Redesigning a Minibinder Against an Imm21 Family Immunity Protein

The target is an Imm21 family immunity protein from Psychrobacter; the sequence shown may be one domain of it. Immunity proteins of this kind generally protect bacteria from toxins. The binder is a 75-residue helical minibinder. Every structure here, and every verdict on binding, comes from computer prediction judged at the interface, not from a laboratory measurement.

Target sequence: MTWSQPIGEIFVIEDQKYLNKWLGTEGSQFDEADSDYDKSCEITEYIDKISVNNRPILILGDEPMQMIIKECENEHYLIRWSYASVDFYVEDHIQNIALSNQLENQIQPSVEVLFQSNDIVVHNASITGSSDMNTFKIKLNKPNVIVTTYKYEPDEETLMICHRFSCK

Starting binder sequence: NLSPEEVEKMTPEELFKYLKSSKKSVEYKAELIEYLLDNAYRNPENFEKAKTVLVFMPPDEQEYYLELIEEAESQ

Predicted complex (target, then binder):
Amino acid sequence: MTWSQPIGEIFVIEDQKYLNKWLGTEGSQFDEADSDYDKSCEITEYIDKISVNNRPILILGDEPMQMIIKECENEHYLIRWSYASVDFYVEDHIQNIALSNQLENQIQPSVEVLFQSNDIVVHNASITGSSDMNTFKIKLNKPNVIVTTYKYEPDEETLMICHRFSCK
Amino acid sequence: NLSPEEVEKMTPEELFKYLKSSKKSVEYKAELIEYLLDNAYRNPENFEKAKTVLVFMPPDEQEYYLELIEEAESQ
């Protein structure tokens, strides 16, 4: 799996069943926003939960970051690139990234989310879901997930922002 | 944000701390690299500074700018 493309690097995480309802910049599911994309831009934390018609949606906020999804020991890790040398290869670091999910490295409170099913997608906030472009599929073991957000800093020249999806 | 001229006056260590201290846009960091390379003929330490900025570029941009830096340095 390659790093995400740089276009509109705000990512949306939701049940695949509702992907086609995401309107990107072309419309809004939210009364208070001009577009779904504009709503996602309101999120300033690394990750936060919003709701549409009582269904949860996670937004990867703060600033745009390229992202890659990895599995380790049956958990999913969304790894967001902040800085690292050109010699950094995420494949060499996956086990250490998993081990770095400790309270001392946590940078915001955990977010609990109950999806409608085990089939979730990660997609770009600026593009309509019906385009089915640049989507990343995650098959969860269970729909109830706790997301922890932490730093991975193996040395002073490396920082990744990591989101671990743990099924409850 | 500091101007490229102000960044050029920094040591590589000062520049690393500056870039680490707060997030900068990809566009701003690209501007810094290009300025440093454009002026490397009169300040060869700019190659090291450009490589310092490179650490803070996203993976796709790192690949592109690494080639530019290496090519300029070989001239």

The site centres on a target strand carrying Trp81 and Tyr83, which runs into a loop with Ala84 and Val86. Other loops add Trp3, Glu63, Gln66 and Glu157. The starting binder covers it with helices 2, 4 and 5 and the loop between the last two. That starting binder is the first working design; each variant is built on the working design of the moment and replaces it only if predicted to be better.

1. Q: I wonder if you could help me understand the effect of p.Phe16His + p.Gln62Leu on how well the binder recognises the target. Binder Phe16, in helix 2, packs against target Glu157; Gln62, in helix 5, packs against Trp81 and Val86, and its side chain hydrogen-bonds to the backbone of Ala84. A: Predicted recognition suffers badly, and the working design stays. Neither new residue settles into a dependable modelled position. Histidine is more polar than phenylalanine, which may hurt at position 16, but the two swaps cannot be separated.

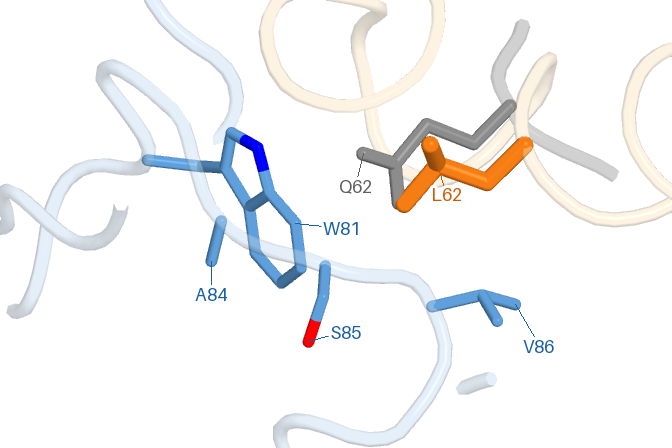
Close-up of p.Gln62Leu near target Trp81, Ala84, Ser85 and Val86, with the old side chain gray, the new one orange and the target's residues blue. Here and below, any dashes link polar atoms that lie close in one sampled model; the text follows the consensus of the predictions, so the two can differ.

2. Q: Is this binder a worse binder after p.Leu54Gly + p.Val55Ile than the working design is? Both residues sit in helix 4. Leu54 packs on target Val86; Val55 packs on Tyr83 and Ala84 and shares a backbone-to-backbone hydrogen bond with Ala84. A: Yes, it is predicted to bind worse, so the swaps are dropped. Ile55 keeps the backbone bond and touches Ala84, Ser85 and Glu157, while Gly54 holds no lasting contact. Glycine has no side chain to offer Val86, a likely part of the loss.

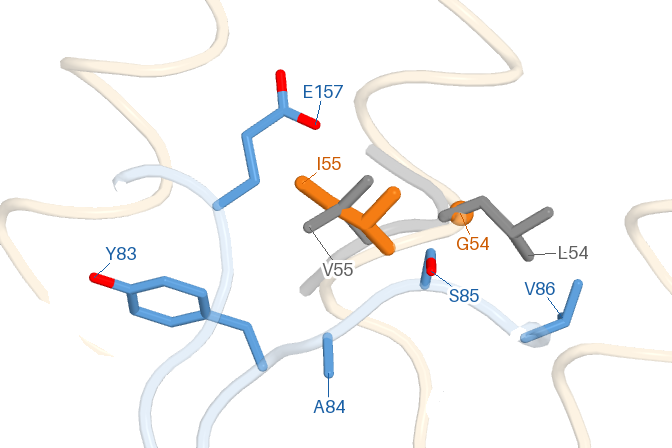
Close-up of p.Leu54Gly and p.Val55Ile near target Tyr83, Ala84, Ser85, Val86 and Glu157.

3. Q: Does the p.Phe56Tyr + p.Pro58Phe variant enhance binding of the binder to the target? Phe56, in helix 4, packs on target Tyr83; Pro58, in the loop that follows, packs on Gln66. A: No, it is predicted to reduce binding, and the working design stands. Tyr56 still meets Tyr83, and Phe58 reaches Met65 as well as Gln66, but the binder's Lys20 loses its contact with Tyr83. Perhaps the bulkier Phe58 or the more polar Tyr56 disturbs the fit; the pair hides which.

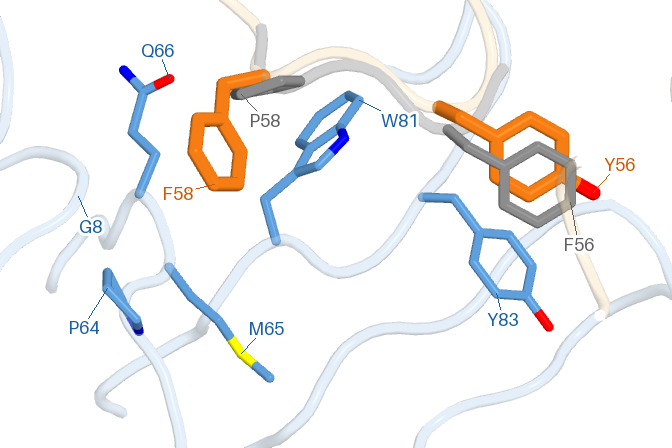
Close-up of p.Phe56Tyr and p.Pro58Phe near target Gly8, Pro64, Met65, Gln66, Trp81 and Tyr83.

4. Q: I wonder if you could help me understand the effect of p.Leu54Pro alone on how well the binder recognises the target. Leu54 is the helix 4 residue resting on target Val86. A: Recognition is predicted to suffer heavily, and leucine stays. The model cannot place Pro54 with confidence. Proline lacks the backbone hydrogen that helices use for bonding, so it probably disrupts helix 4 itself.

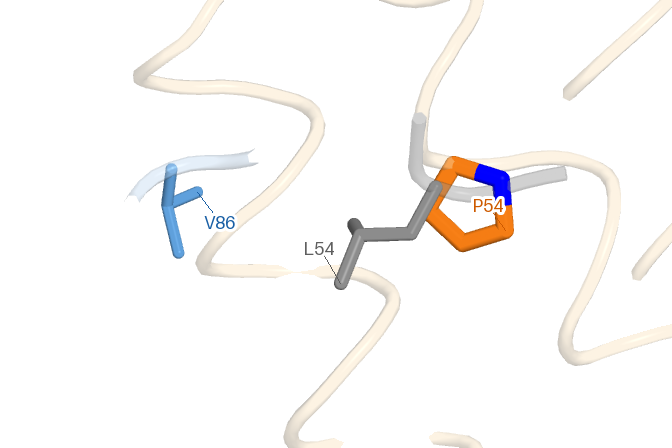
Close-up of p.Leu54Pro near target Val86.

5. Q: Is this binder a worse binder after p.Phe16Tyr than the working design is? Phe16 lies in helix 2, against target Glu157. A: Yes, the prediction is for worse binding, and phenylalanine is kept. Tyr16 still packs on Glu157 and even gains a side-chain hydrogen bond to the backbone of Glu156, yet the binder's Val55 loses its packing on Ala84. The added polar group may cost more than its new bond returns.

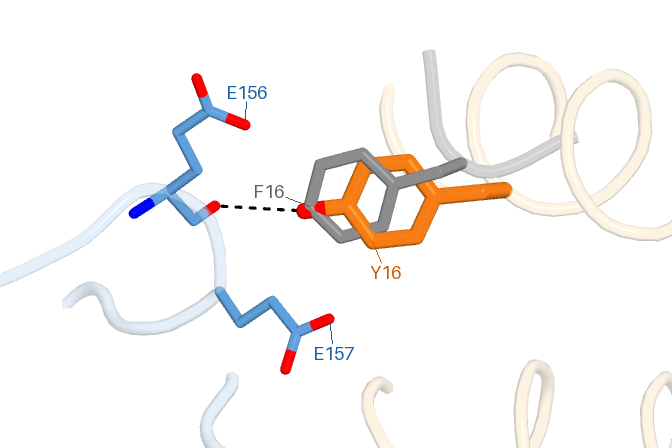
Close-up of p.Phe16Tyr near target Glu156 and Glu157.

6. Q: Does the p.Phe56Arg variant enhance binding of the binder to the target? Phe56 sets its ring against target Tyr83 from helix 4. A: No, it is predicted to reduce binding by a large margin, so the swap is not carried forward. Arg56 has no reliable modelled placement. A long charged chain is a poor stand-in for a greasy aromatic ring, which probably explains the drop.

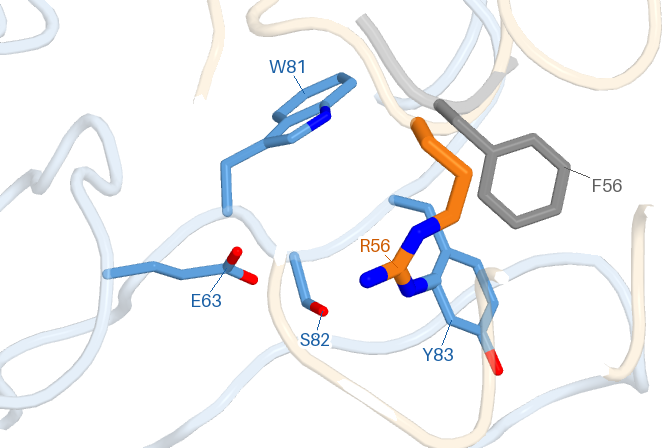
Close-up of p.Phe56Arg near target Glu63, Trp81, Ser82 and Tyr83.

7. Q: I wonder if you could help me understand the effect of p.Pro58Ile + p.Asp60Arg on how well the binder recognises the target. Both residues are in the loop after helix 4, where Pro58 packs on target Gln66 and Asp60 hydrogen-bonds to that same Gln66. A: Predicted recognition suffers, and both swaps are set aside. Ile58 only grazes Gln66 and Trp81, and Arg60 makes no more than a faint contact with Gln66. Losing the hydrogen bond is a plausible cause, though Ile58 may share the blame.

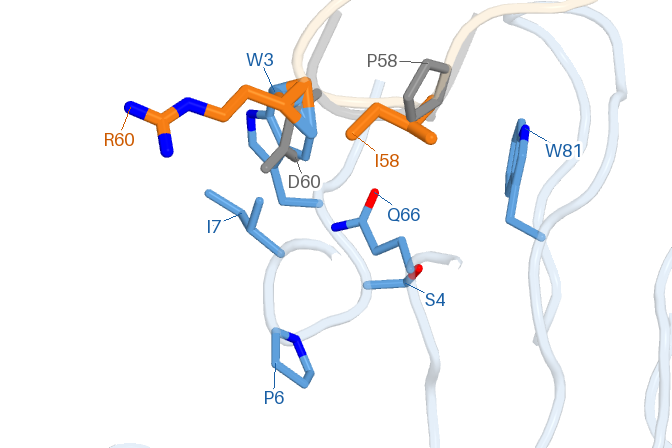
Close-up of p.Pro58Ile and p.Asp60Arg near target Trp3, Ser4, Pro6, Ile7, Gln66 and Trp81.

8. Q: Is this binder a worse binder after p.Lys20Tyr + p.Pro59Val than the working design is? Lys20, in helix 2, packs on target Tyr83; Pro59, in the loop, packs on Trp3, Gln66 and Trp81. A: Yes, it is predicted to bind far worse, and the working design is unchanged. Neither replacement finds a trustworthy position in the model. Tyrosine swaps a flexible charged chain for a rigid ring that may not fit, but nothing here separates it from Val59.

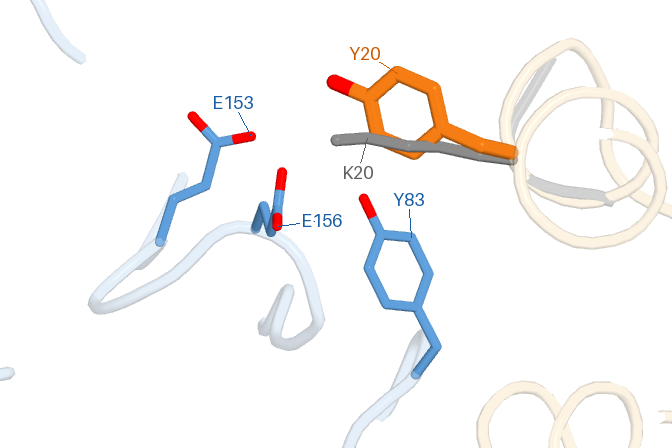
Close-up of p.Lys20Tyr, laid onto the earlier design's pose, near target Tyr83, Glu153 and Glu156.

9. Q: Does the p.Val55Leu + p.Asp60Asn variant enhance binding of the binder to the target? Val55, in helix 4, packs on target Tyr83 and Ala84 and bonds backbone to backbone with Ala84; Asp60, in the loop, hydrogen-bonds to Gln66. A: Yes, it is predicted to enhance binding, and it becomes the working design. Leu55 keeps the backbone bond and now packs on Ser85 and Glu157, Asn60 keeps the bond to Gln66, and Phe16 adds a contact with Tyr83. Leucine's longer side chain may help it reach Glu157, but the swaps share the credit.

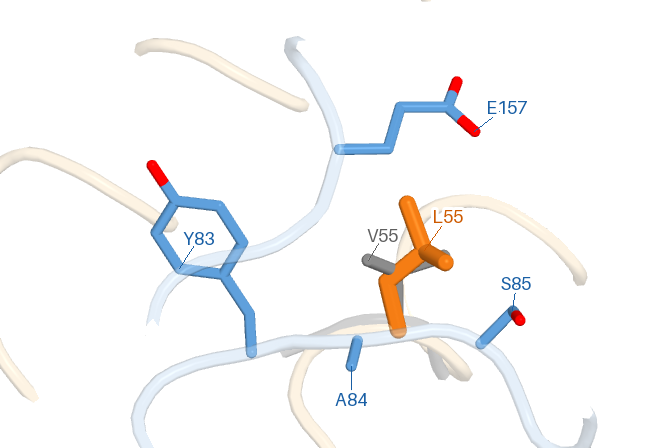
Close-up of p.Val55Leu near target Tyr83, Ala84, Ser85 and Glu157.

10. Q: I wonder if you could help me understand the effect of p.Leu55Glu + p.Pro59Val on how well the binder recognises the target. Leu55 now packs on target Ser85 and Glu157 while holding its backbone bond to Ala84; Pro59 packs on Trp3, Gln66 and Trp81. A: Recognition is predicted to suffer severely, so both swaps are rejected. Neither residue has a believable modelled position. Glu55 would bring negative charge towards the target's own Glu157, a likely source of repulsion, with Val59's share unknown.

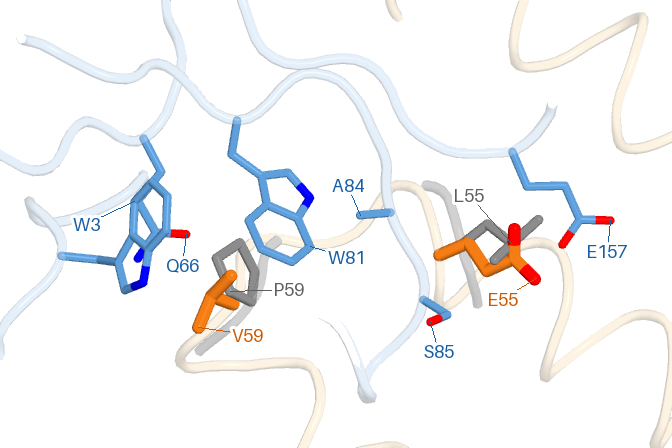
Close-up of p.Leu55Glu and p.Pro59Val near target Trp3, Gln66, Trp81, Ala84, Ser85 and Glu157.

11. Q: Is this binder a worse binder after p.Pro58Ala + p.Leu66Ile than the working design is? Pro58 packs on target Gln66 from the loop, and Leu66 packs on Val86 from helix 5. A: Yes, binding is predicted to be worse, and the working design holds. Oddly, Ala58 still touches Gln66, Ile66 still touches Val86, and Met57 gains a backbone hydrogen bond to Trp81. The contacts do not explain the loss.

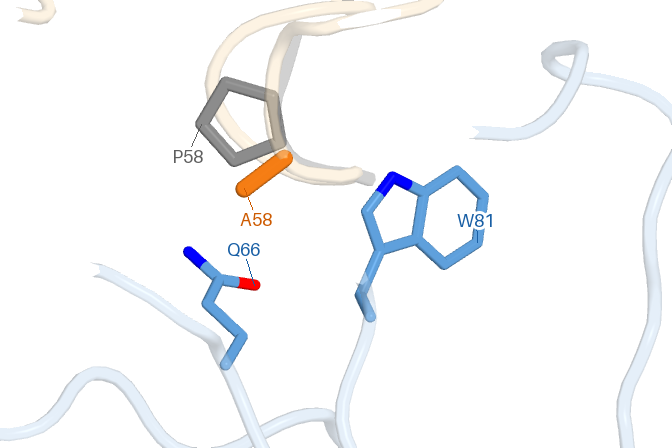
Close-up of p.Pro58Ala near target Gln66 and Trp81.

12. Q: Does the p.Asn60Ser variant enhance binding of the binder to the target? Asn60 sits in the loop and hydrogen-bonds to target Gln66. A: Yes, it is predicted to enhance binding, and serine is carried forward. Ser60 bonds to Gln66 and adds a bond to it from its own backbone, while Pro58 and Glu61 both come to pack on Ile7. The smaller side chain may let the loop sit closer, and with one swap the gain belongs to position 60.

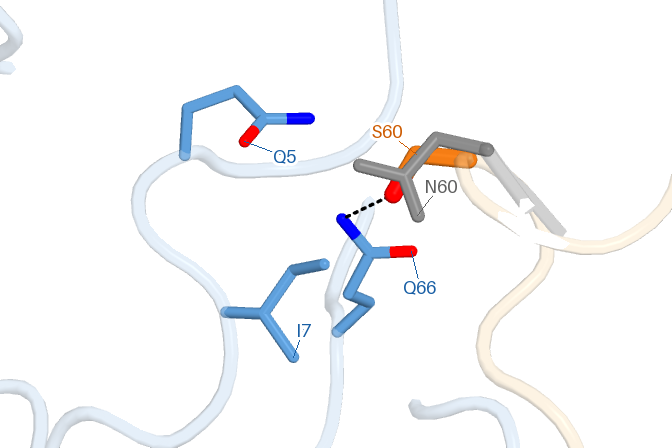
Close-up of p.Asn60Ser near target Gln5, Ile7 and Gln66.

13. Q: I wonder if you could help me understand the effect of p.Gln62Asn + p.Leu66Ala on how well the binder recognises the target. Both lie in helix 5: Gln62 packs on target Trp81 and Val86 and bonds to the backbone of Ala84, and Leu66 packs on Val86. A: Predicted recognition improves, and this variant becomes the working design. Asn62 and Ala66 both still pack on Val86, but the contacts with Trp81 and Ala84 go, as does Phe16's packing on Glu157. Fewer contacts with a better prediction is a result the contacts leave unexplained.

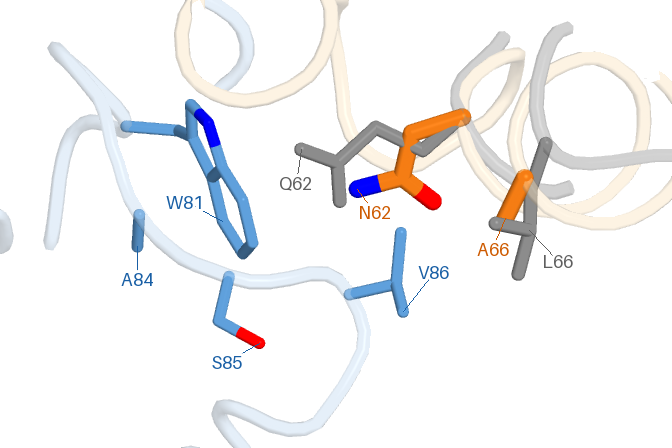
Close-up of p.Gln62Asn and p.Leu66Ala near target Trp81, Ala84, Ser85 and Val86.

14. Q: Is this binder a worse binder after p.Pro59Asp + p.Ser60Asp than the working design is? Pro59 packs on target Trp3, Gln66 and Trp81; Ser60 bonds to Gln66 through both side chain and backbone. A: Yes, it is predicted to bind far worse, and neither swap is kept. The model places neither aspartate securely. Since aspartate served at position 60 in the starting binder, the charged Asp59 facing two tryptophans is the likelier problem, though this is not isolated.

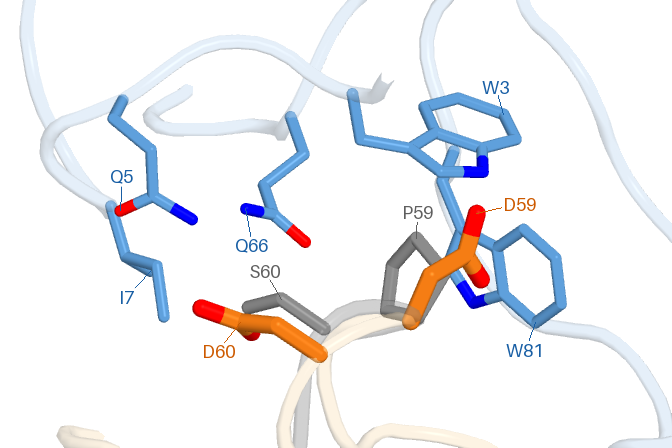
Close-up of p.Pro59Asp and p.Ser60Asp, laid onto the earlier design's pose, near target Trp3, Gln5, Ile7, Gln66 and Trp81.

15. Q: Does the p.Lys23Gln + p.Leu54Val variant enhance binding of the binder to the target? Lys23, in a loop, packs on target Glu63; Leu54, in helix 4, packs on Val86. A: No, binding is predicted to be about the same, so the working design is retained. Gln23 touches Glu63 and Pro64, and Phe16 regains Glu157, while the shorter Val54 makes only slight contact with Ala84 and Val86. Small gains and losses may cancel.

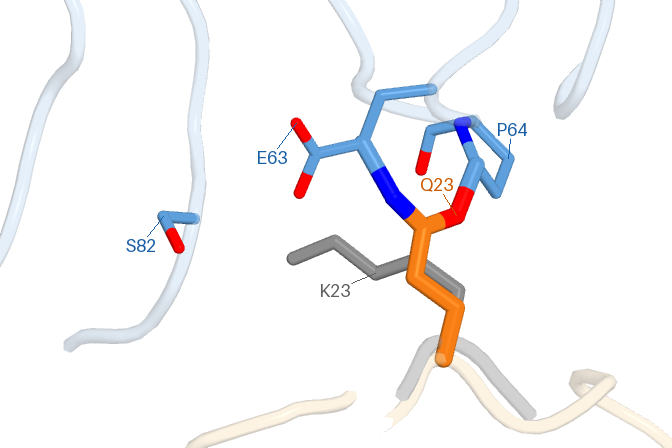
Close-up of p.Lys23Gln near target Glu63, Pro64 and Ser82.

16. Q: I wonder if you could help me understand the effect of p.Met57Phe + p.Pro58Lys on how well the binder recognises the target. Met57 bonds through its backbone to target Trp81, and Pro58 packs on Ile7 and Gln66; both are in the loop. A: Recognition is predicted to suffer greatly, and the working design remains. Neither new residue is placed with confidence. Lysine puts a charge where proline met greasy Ile7, a plausible fault, but Phe57 may contribute.

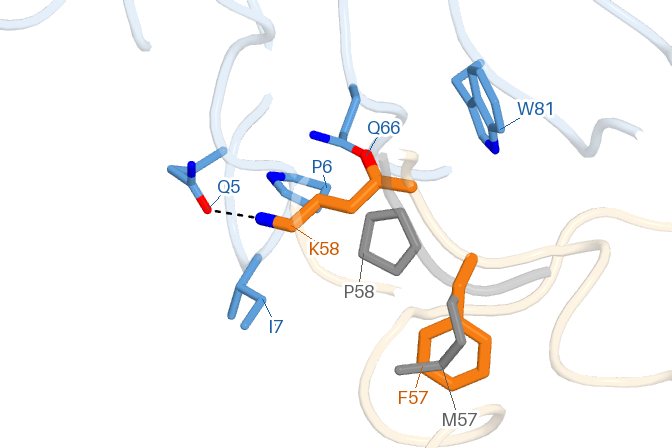
Close-up of p.Met57Phe and p.Pro58Lys near target Gln5, Pro6, Ile7, Gln66 and Trp81.

The overall best is therefore the variant from paragraph 13, which differs from the starting binder by p.Val55Leu + p.Asp60Ser + p.Gln62Asn + p.Leu66Ala and is predicted to be far better.

Final binder sequence: NLSPEEVEKMTPEELFKYLKSSKKSVEYKAELIEYLLDNAYRNPENFEKAKTVLLFMPPSENEYYAELIEEAESQ

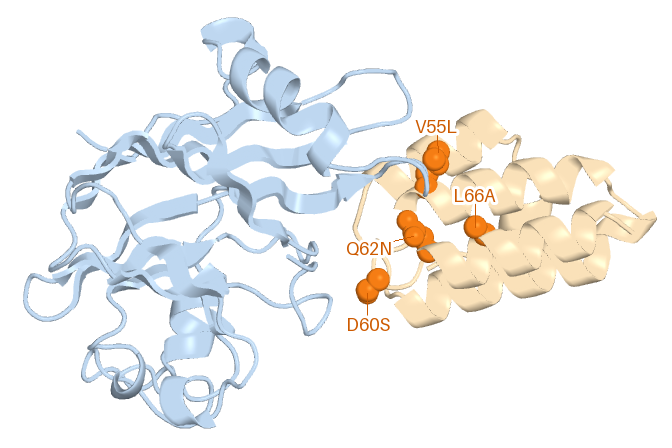
The whole final complex, with the target pale blue, the binder pale orange and the side chains that differ from the start shown as orange spheres.

What does this target want from a binder? The predictions favor a greasy helical face and a compact, polar-tipped loop. In the binder, Phe16 and Phe56 meet target Tyr83, and both positions favor plain phenylalanine: tyrosine at 16 and arginine at 56 each fail alone. Position 54 favors a greasy side chain against Val86 and rejects proline; valine passes, though only alongside another swap. Position 55 appears to favor leucine, with glutamate best avoided near Glu157. In the loop, position 60 favors a small polar residue that bonds to Gln66, serine above asparagine. Prolines 58 and 59 look worth keeping, since every variant that replaces either is predicted to be worse, but always with a partner swap. In helix 5, asparagine at 62 with alanine at 66 is favored as a pair, for reasons still open.